Client: The target is a bacterial HPF/RaiA family ribosome-associated protein, with this sequence: MKVQINTDNHVQHDESLTRHVESAVASALDRFGDQVTRVEVHVRDKNGGKTGGNDKHCMMEARLEGLPPMTASEDADSVASAVSGAARKLQRVLDHALGRLTH

The starting antibody Fv, numbered sequentially along each chain, is: VH: QVQLVQSGAEVKKPGASVKVSCKASGYTFLQSILHWVRQAPGQGLEWMGRINANIGNTKYAPRLQDRVTMTRDTSTSTVYMELSSLRSEDTAVYYCAKLINSLKTNKTYWGQGTTVTVSS VL: DVVMTQSPLSLPVTLGQPASISCKSSQSLLHDKWAAELNWFQQRPGQSPRRLIYEVSKRASGVPDRFSGSGSGTDFTLKISRVEAEDVGVYYCMQRQHSPITFGQGTRLEIK

Structure prediction before any mutation:
Amino acid sequence: MKVQINTDNHVQHDESLTRHVESAVASALDRFGDQVTRVEVHVRDKNGGKTGGNDKHCMMEARLEGLPPMTASEDADSVASAVSGAARKLQRVLDHALGRLTH
Amino acid sequence: QVQLVQSGAEVKKPGASVKVSCKASGYTFLQSILHWVRQAPGQGLEWMGRINANIGNTKYAPRLQDRVTMTRDTSTSTVYMELSSLRSEDTAVYYCAKLINSLKTNKTYWGQGTTVTVSS
Amino acid sequence: DVVMTQSPLSLPVTLGQPASISCKSSQSLLHDKWAAELNWFQQRPGQSPRRLIYEVSKRASGVPDRFSGSGSGTDFTLKISRVEAEDVGVYYCMQRQHSPITFGQGTRLEIK
């Protein structure tokens, strides 16, 4: 699958963010194999870089082979937690849509 | 180890149908998109279509869509390609292939090929 | 359908010398978000094809670094920096940007 990462002006899009997103997406979605073709990841700071709890937002959109795109999102105190949470929620959405590999 | 093992060679008359099987092993079948590609003698490769092994949806090359049907059997981890109304031009080696790579490798996996001969 | 046109169709090369294969698409493979879906395949005599290059320039796992791909839009190139005896076979470009998937006619590489 291909992964694209988009950030707003208040989130640094660096090598560390890229590695974390790709790792989280791979860990959550590898079980779906070829069925997931593309994942768009959007990370933003809801408070514009100002202090405040739960201010990082991550939304992920997965493109599927033969189904409509599916999305999940998460808010968290850190970019890393928002990314990881969105990936786990997206896994659950895909488990429902594609069925679990055991059934 | 990923393997795609195809059914044996077929000889057919014009107007008949052929059904080629491709059995997958060494990975999770329900994760796979499987493609069919054929190669006429001395000619290049022609994409015929693909199937999502999990949900069974298909896409076919427009030139073949009226004559090709792809199905799968999840209990045997097998996909099938059926080509009807055979013509001499359909004489080819037919390959099943996994062309969408996993996150672990960017390798493709190809069956050994099935020779279909249509003689008039 | 997107027509993929390869040149040359026959390529005799001296061992140890470079080889270059051109592939032109009838439609642009540019995309504003994603890398072009342009692949190169090798088919050795009597074998199934294998992928050498994906996304224009990325080598597939296990492919020697003497193989490289380049290009953009409609014009693409596969290069072999030094041809070895094992490189004999037919080379195909393939696009999957537009449906249906289409292949070039093939380039037969032979040792002089």

Consultant: Every structure and binding outcome here is computed, with no measurement behind it.

Client: The first step is VL E55Y, in CDR-L2. What happens?

Consultant: Predicted binding is much weaker. VL E55 rests against target K2 and forms a salt bridge with it, whereas the tyrosine variant has no reliable placement on the target. Tyrosine carries no negative charge, so the lost pairing with lysine is a likely cause. The starting design remains the incumbent, the best so far, on which each new edit is made.

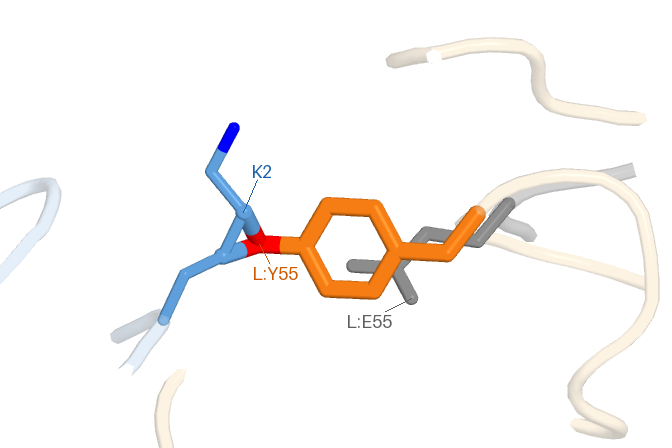
VL E55Y beside target K2, with the old side chain gray, the new one orange and target residues blue. The close-ups each come from a single predicted structure, whose polar contacts are dashed; only those that persist from model to model count as bonds in the text.

Client: What about VH N52S, in CDR-H2?

Consultant: It ranks far lower. VH N52 touches target Q35 and hydrogen bonds to the backbone of target E65. With serine, the binding geometry becomes uncertain. Serine can also hydrogen bond, but it may be too short to bridge the same gap.

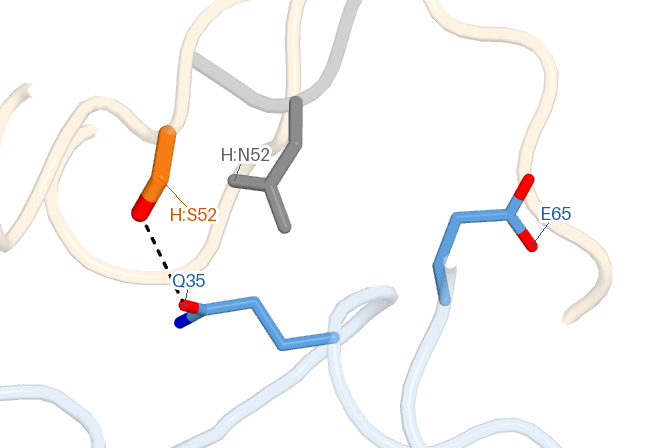
VH N52S with target Q35 and E65.

Client: And VH I55F, in the same loop?

Consultant: That is computed to be highly unfavorable. VH I55 makes a hydrophobic contact with target L67, and the phenylalanine variant cannot be placed with confidence. Both side chains are nonpolar, which suggests that size and shape matter here too.

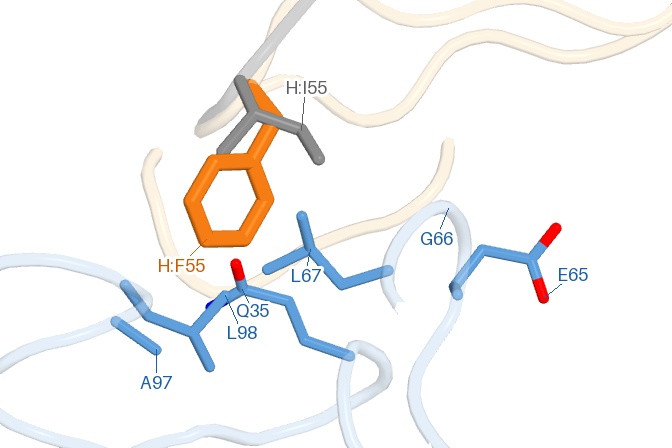
VH I55F laid onto the incumbent's pose, near target G66, L67 and L98.

Client: How does VH S102D fare in CDR-H3?

Consultant: It is predicted to destabilize the complex severely. VH S102 has no consistent target contact to lose, and the aspartate variant yields no trustworthy complex, so contacts leave this unexplained. Repulsion from nearby target D30 is one possibility.

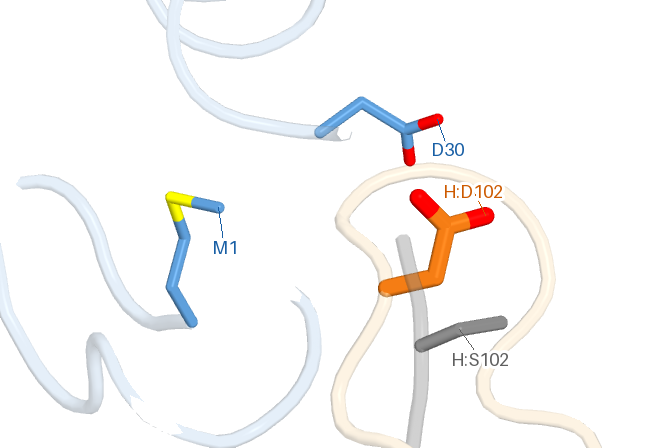
VH S102D with target M1 and D30.

Client: Suppose VH N52L and VH N54L go in together.

Consultant: The pair ranks far below the incumbent. Both asparagines touch target Q35. VH N52 hydrogen bonds to the backbone of target E65, and VH N54 to target Q35 and the backbone of target L98. Leucine side chains cannot make those bonds, which may be why the variant finds no clear binding position. Neither edit can be blamed individually.

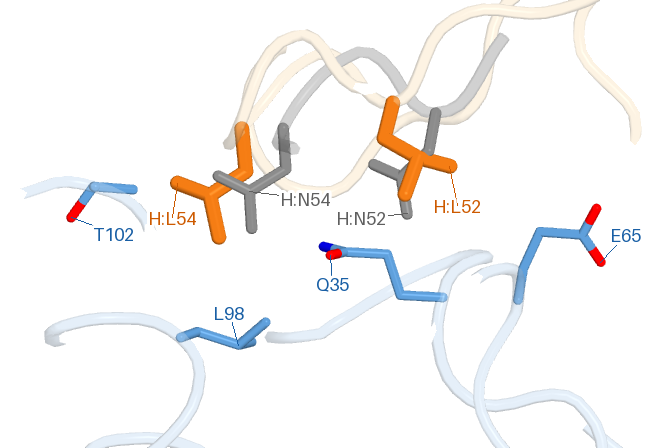
VH N52L and VH N54L with target Q35, E65, L98 and T102.

Client: What if VH I100Y, in CDR-H3, accompanies VL E55Y?

Consultant: Predicted binding is weaker than the incumbent's. VH I100 lies against target D34 and VL E55 pairs with target K2, but the position of the doubly edited Fv is in doubt. The missing salt bridge is again a suspect. The drop is smaller than with VL E55Y alone, though such uncertain structures cannot show why.

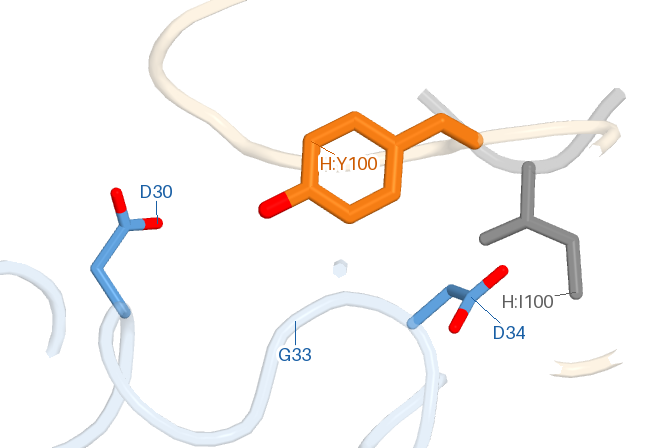
VH I100Y with target D30, G33 and D34.

Client: The next step is VH T28I, in CDR-H1.

Consultant: This ranks higher and becomes the incumbent. The contacts do not account for it, since neither threonine nor isoleucine touches the target consistently at this stage. Some interactions even disappear: VH I33 no longer packs against target Q35, VH N54 loses its hydrogen bond to that residue, and the VL A35 backbone loses its bond to target K2.

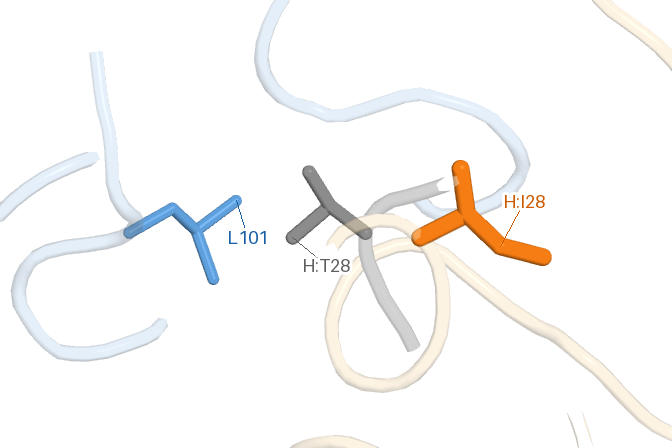
VH T28I with target L101.

Client: With that carried forward, what does VH L30G do?

Consultant: It is predicted to be very harmful. In the incumbent, VH L30 in CDR-H1 leans on target L101 while its backbone hydrogen bonds to target Q35. Glycine keeps the backbone bond but gives up the packing. VH I33, N52 and N54 gain contacts with target Q35, without making up the difference. The hydrophobic contact probably matters, and glycine may also loosen the loop.

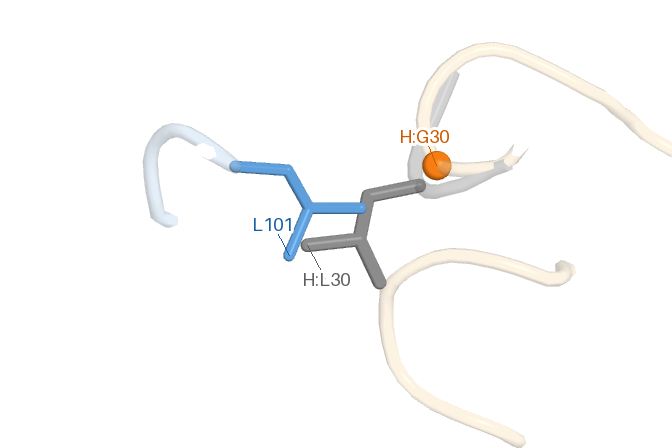
VH L30G with target L101.

Client: How about VH I100W?

Consultant: The edit is computed to be unfavorable. VH I100 now only grazes target D34 and T37, and tryptophan just brushes target D34. The large ring gains no real packing, so it may simply be awkward bulk beside a polar patch.

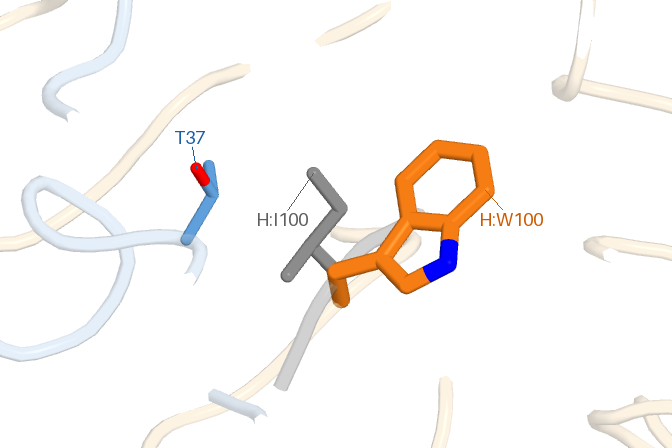
VH I100W with target T37.

Client: And VH I55E?

Consultant: Expected binding is far weaker. Isoleucine packs against target L67, while the glutamate variant has no dependable bound arrangement. A carboxylate is a poor partner for leucine and is costly to shield from water, which plausibly explains the loss.

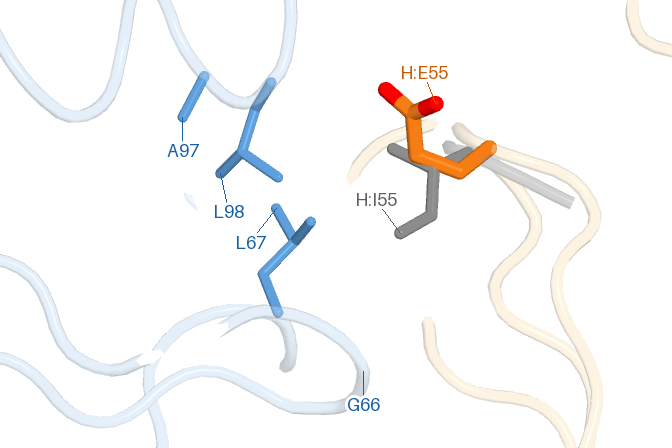
VH I55E laid onto the incumbent's pose, near target G66, L67, A97 and L98.

Client: What comes of VH L30D?

Consultant: It ranks much lower. Leucine supplies packing against target L101 and a backbone bond to target Q35, and with aspartate the complex is too uncertain to assign contacts. Together with the glycine result, this suggests that the position needs a hydrophobic side chain.

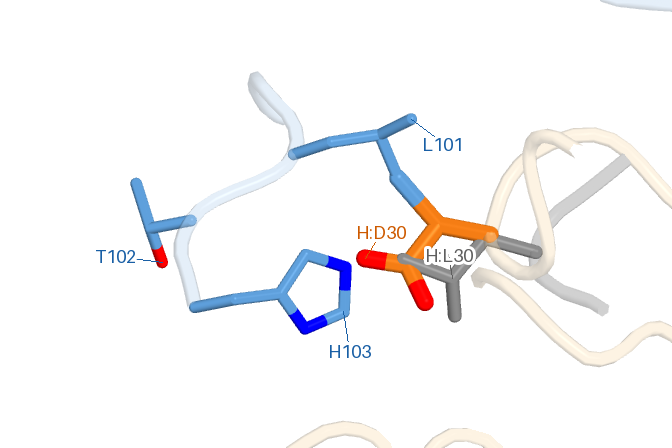
VH L30D with target L101, T102 and H103.

Client: Where does VH I100T land?

Consultant: It is predicted to be helpful, and it joins VH T28I in the incumbent. Isoleucine skims target D34 and T37, and threonine keeps only the faint touch on target D34. The clearer change is in CDR-H1, where VH I28 now packs against target L101, T102 and H103. A smaller, more polar residue in CDR-H3 may let the Fv settle against the target's C-terminal tail, a reading that also fits the setback with tryptophan.

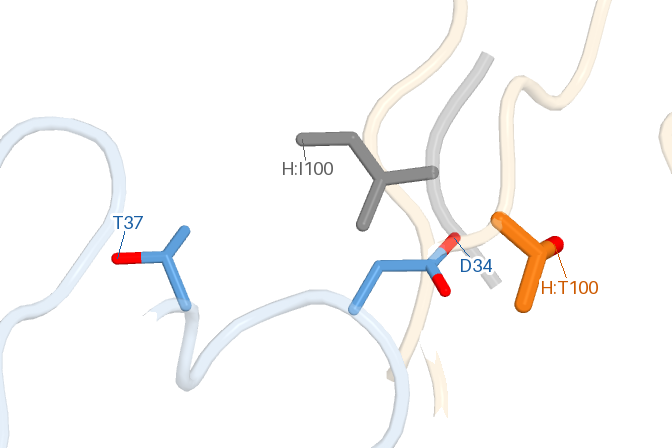
VH I100T with target D34 and T37.

Client: Take VH I55M together with VH S102I.

Consultant: That combination is predicted to destabilize the complex greatly. In the incumbent, VH I55 sits against target G66 and L67, and VH S102 is at the edge of contact with target M1. The variant has no well-defined placement. Flexible methionine may fit less well than branched isoleucine, or the added bulk at VH 102 may crowd the target, but this step cannot separate the two.

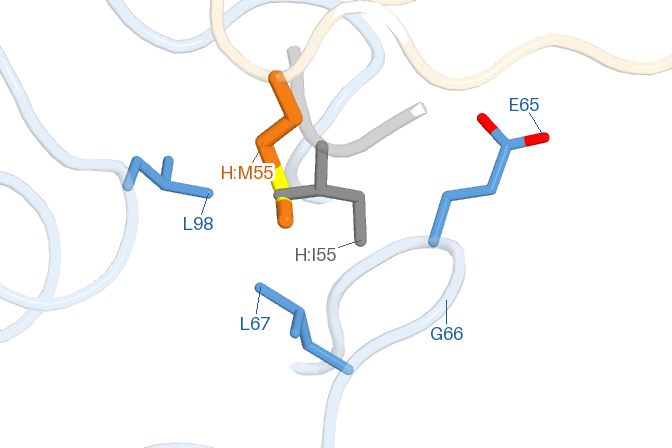
VH I55M with target E65, G66, L67 and L98.

Client: What about VH L30I with VH N54R?

Consultant: Together they rank lower. Isoleucine at VH 30 keeps the backbone bond to target Q35 but loses leucine's contact with target L101. Arginine at VH 54 preserves the bond to the backbone of target L98 and adds packing against target Q35, L98 and T102. Meanwhile, VH I28 lets go of target L101 and T102, and VH Q31 of target L101. The looser hold on the tail seems to outweigh the new contacts, though either edit could be responsible.

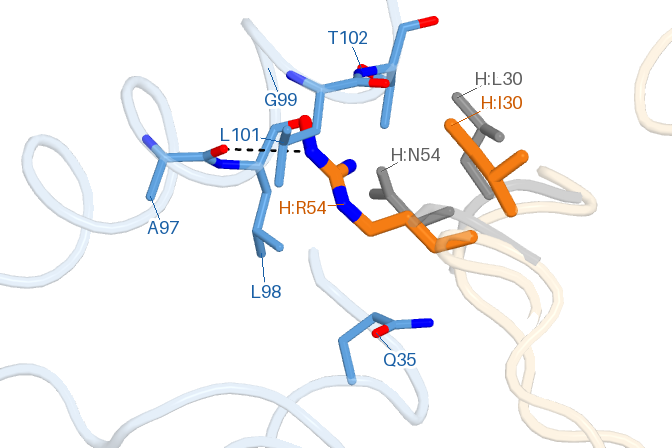
VH L30I and VH N54R with target Q35, L98, L101 and T102.

Client: And VH N57D in CDR-H2, paired with VL H31D in CDR-L1?

Consultant: Predicted binding is stronger, so both edits enter the incumbent. VH N57 hydrogen bonds to the backbone of target G66, which aspartate hardly reaches. VL H31 lightly touches target R38, and its replacement has no persistent contact. These changes do not explain the gain. Longer-range electrostatics might contribute, but neither edit can be credited alone.

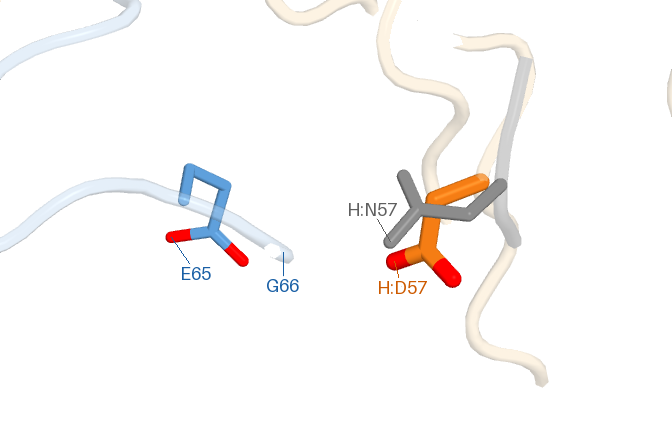
VH N57D with target E65 and G66.

Client: What is the effect of VH Q31L, in CDR-H1?

Consultant: It is predicted to be harmful. VH Q31 hydrogen bonds to the backbone of target R31, packs against target R31, F32, G33 and L101, and shares a backbone-to-backbone bond with target D34. Leucine instead touches target R31, F32, L98 and T102, with its backbone bonded to target Q35.

CDR-H3 gains contacts with target A26, D30 and G33. However, VH I28 loses target L101, VH L30 loses its bond to target Q35, and the salt bridge from VL E55 to target K2 breaks. Glutamine's polar tip may help keep the whole interface aligned.

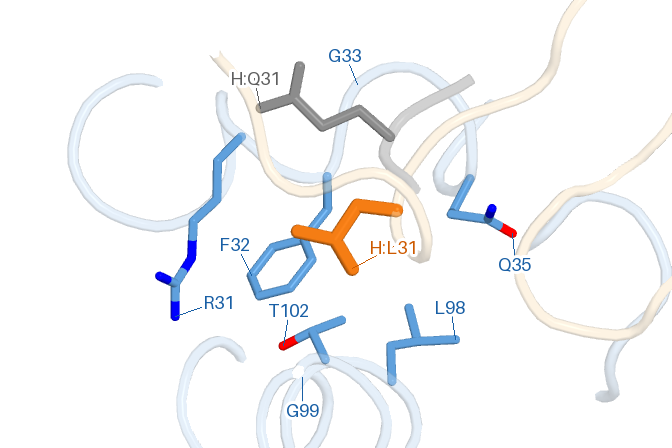
VH Q31L with target R31, F32, G33, Q35, L98 and T102.

Client: How does VH S102D do on the present incumbent?

Consultant: Here too it is computed to be strongly unfavorable. Serine now makes glancing contact with target M1 and D30, and aspartate again leaves the bound position unresolved. The same result in both backgrounds supports the idea that a negative charge is unwelcome beside target D30.

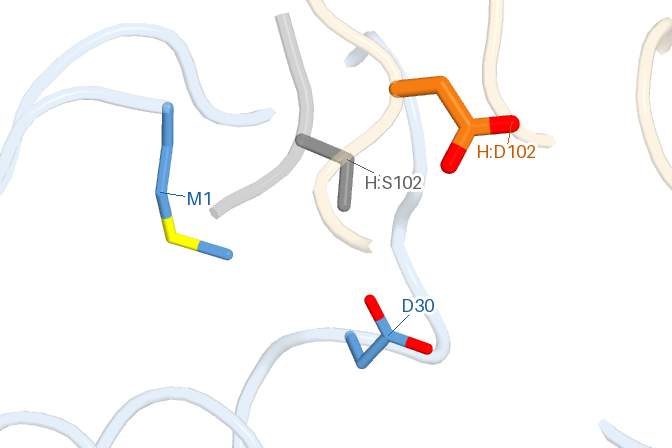
VH S102D laid onto the incumbent's pose, near target M1 and D30.

Client: Which design ranks highest overall?

Consultant: The one carrying VH T28I, VH N57D, VH I100T and VL H31D. It ranks far above the start, and its interface is predicted with confidence. Its sequence is: VH: QVQLVQSGAEVKKPGASVKVSCKASGYIFLQSILHWVRQAPGQGLEWMGRINANIGDTKYAPRLQDRVTMTRDTSTSTVYMELSSLRSEDTAVYYCAKLTNSLKTNKTYWGQGTTVTVSS VL: DVVMTQSPLSLPVTLGQPASISCKSSQSLLDDKWAAELNWFQQRPGQSPRRLIYEVSKRASGVPDRFSGSGSGTDFTLKISRVEAEDVGVYYCMQRQHSPITFGQGTRLEIK

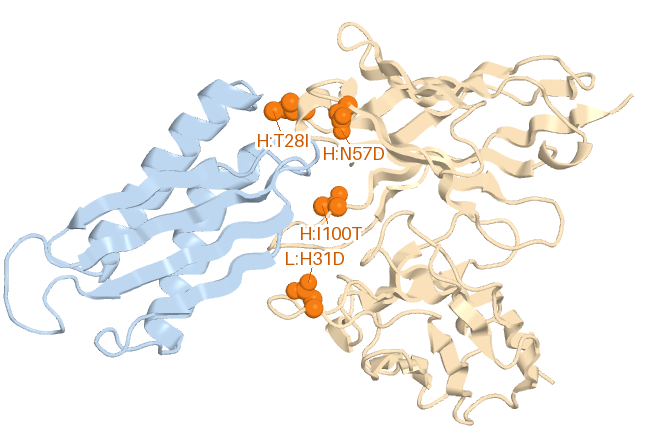
The whole final complex, with the target pale blue, the binder pale orange and side chains that differ from the start as orange spheres.

Client: So what does this target want from a binder?

Consultant: The predictions favor hydrogen bonds at the center, with well-fitted hydrophobic contacts alongside. Amide side chains at VH Q31, N52 and N54 reach the target backbone at R31, E65 and L98, while the CDR-H1 backbone bonds to target D34 and Q35. Isoleucine at VH 28 and leucine at VH 30 cover the tail around target L101, and isoleucine at VH 55 suits target G66 and L67.

They also favor matched charges, notably VL E55 against target K2. The modelled complex further pairs VL E37 with target K2 and R38, VL K33 with target E40, VH K98 with target D34, and VH R50 and K59 with target E65. VL W34 and VH L103 pack against the target's N-terminal stretch. No step edits these additional positions, so their importance is inferred from structure alone.

At VH 100 and 102, small polar residues fare best, and the aspartates at VH 57 and VL 31 are supported only as a pair. The predictions argue against aromatic residues at VH 55, VH 100 and VL 55, acidic residues at VH 30, 55 and 102, glycine at VH 30, and trading the hydrogen-bonding amides at the center for shorter or nonpolar side chains.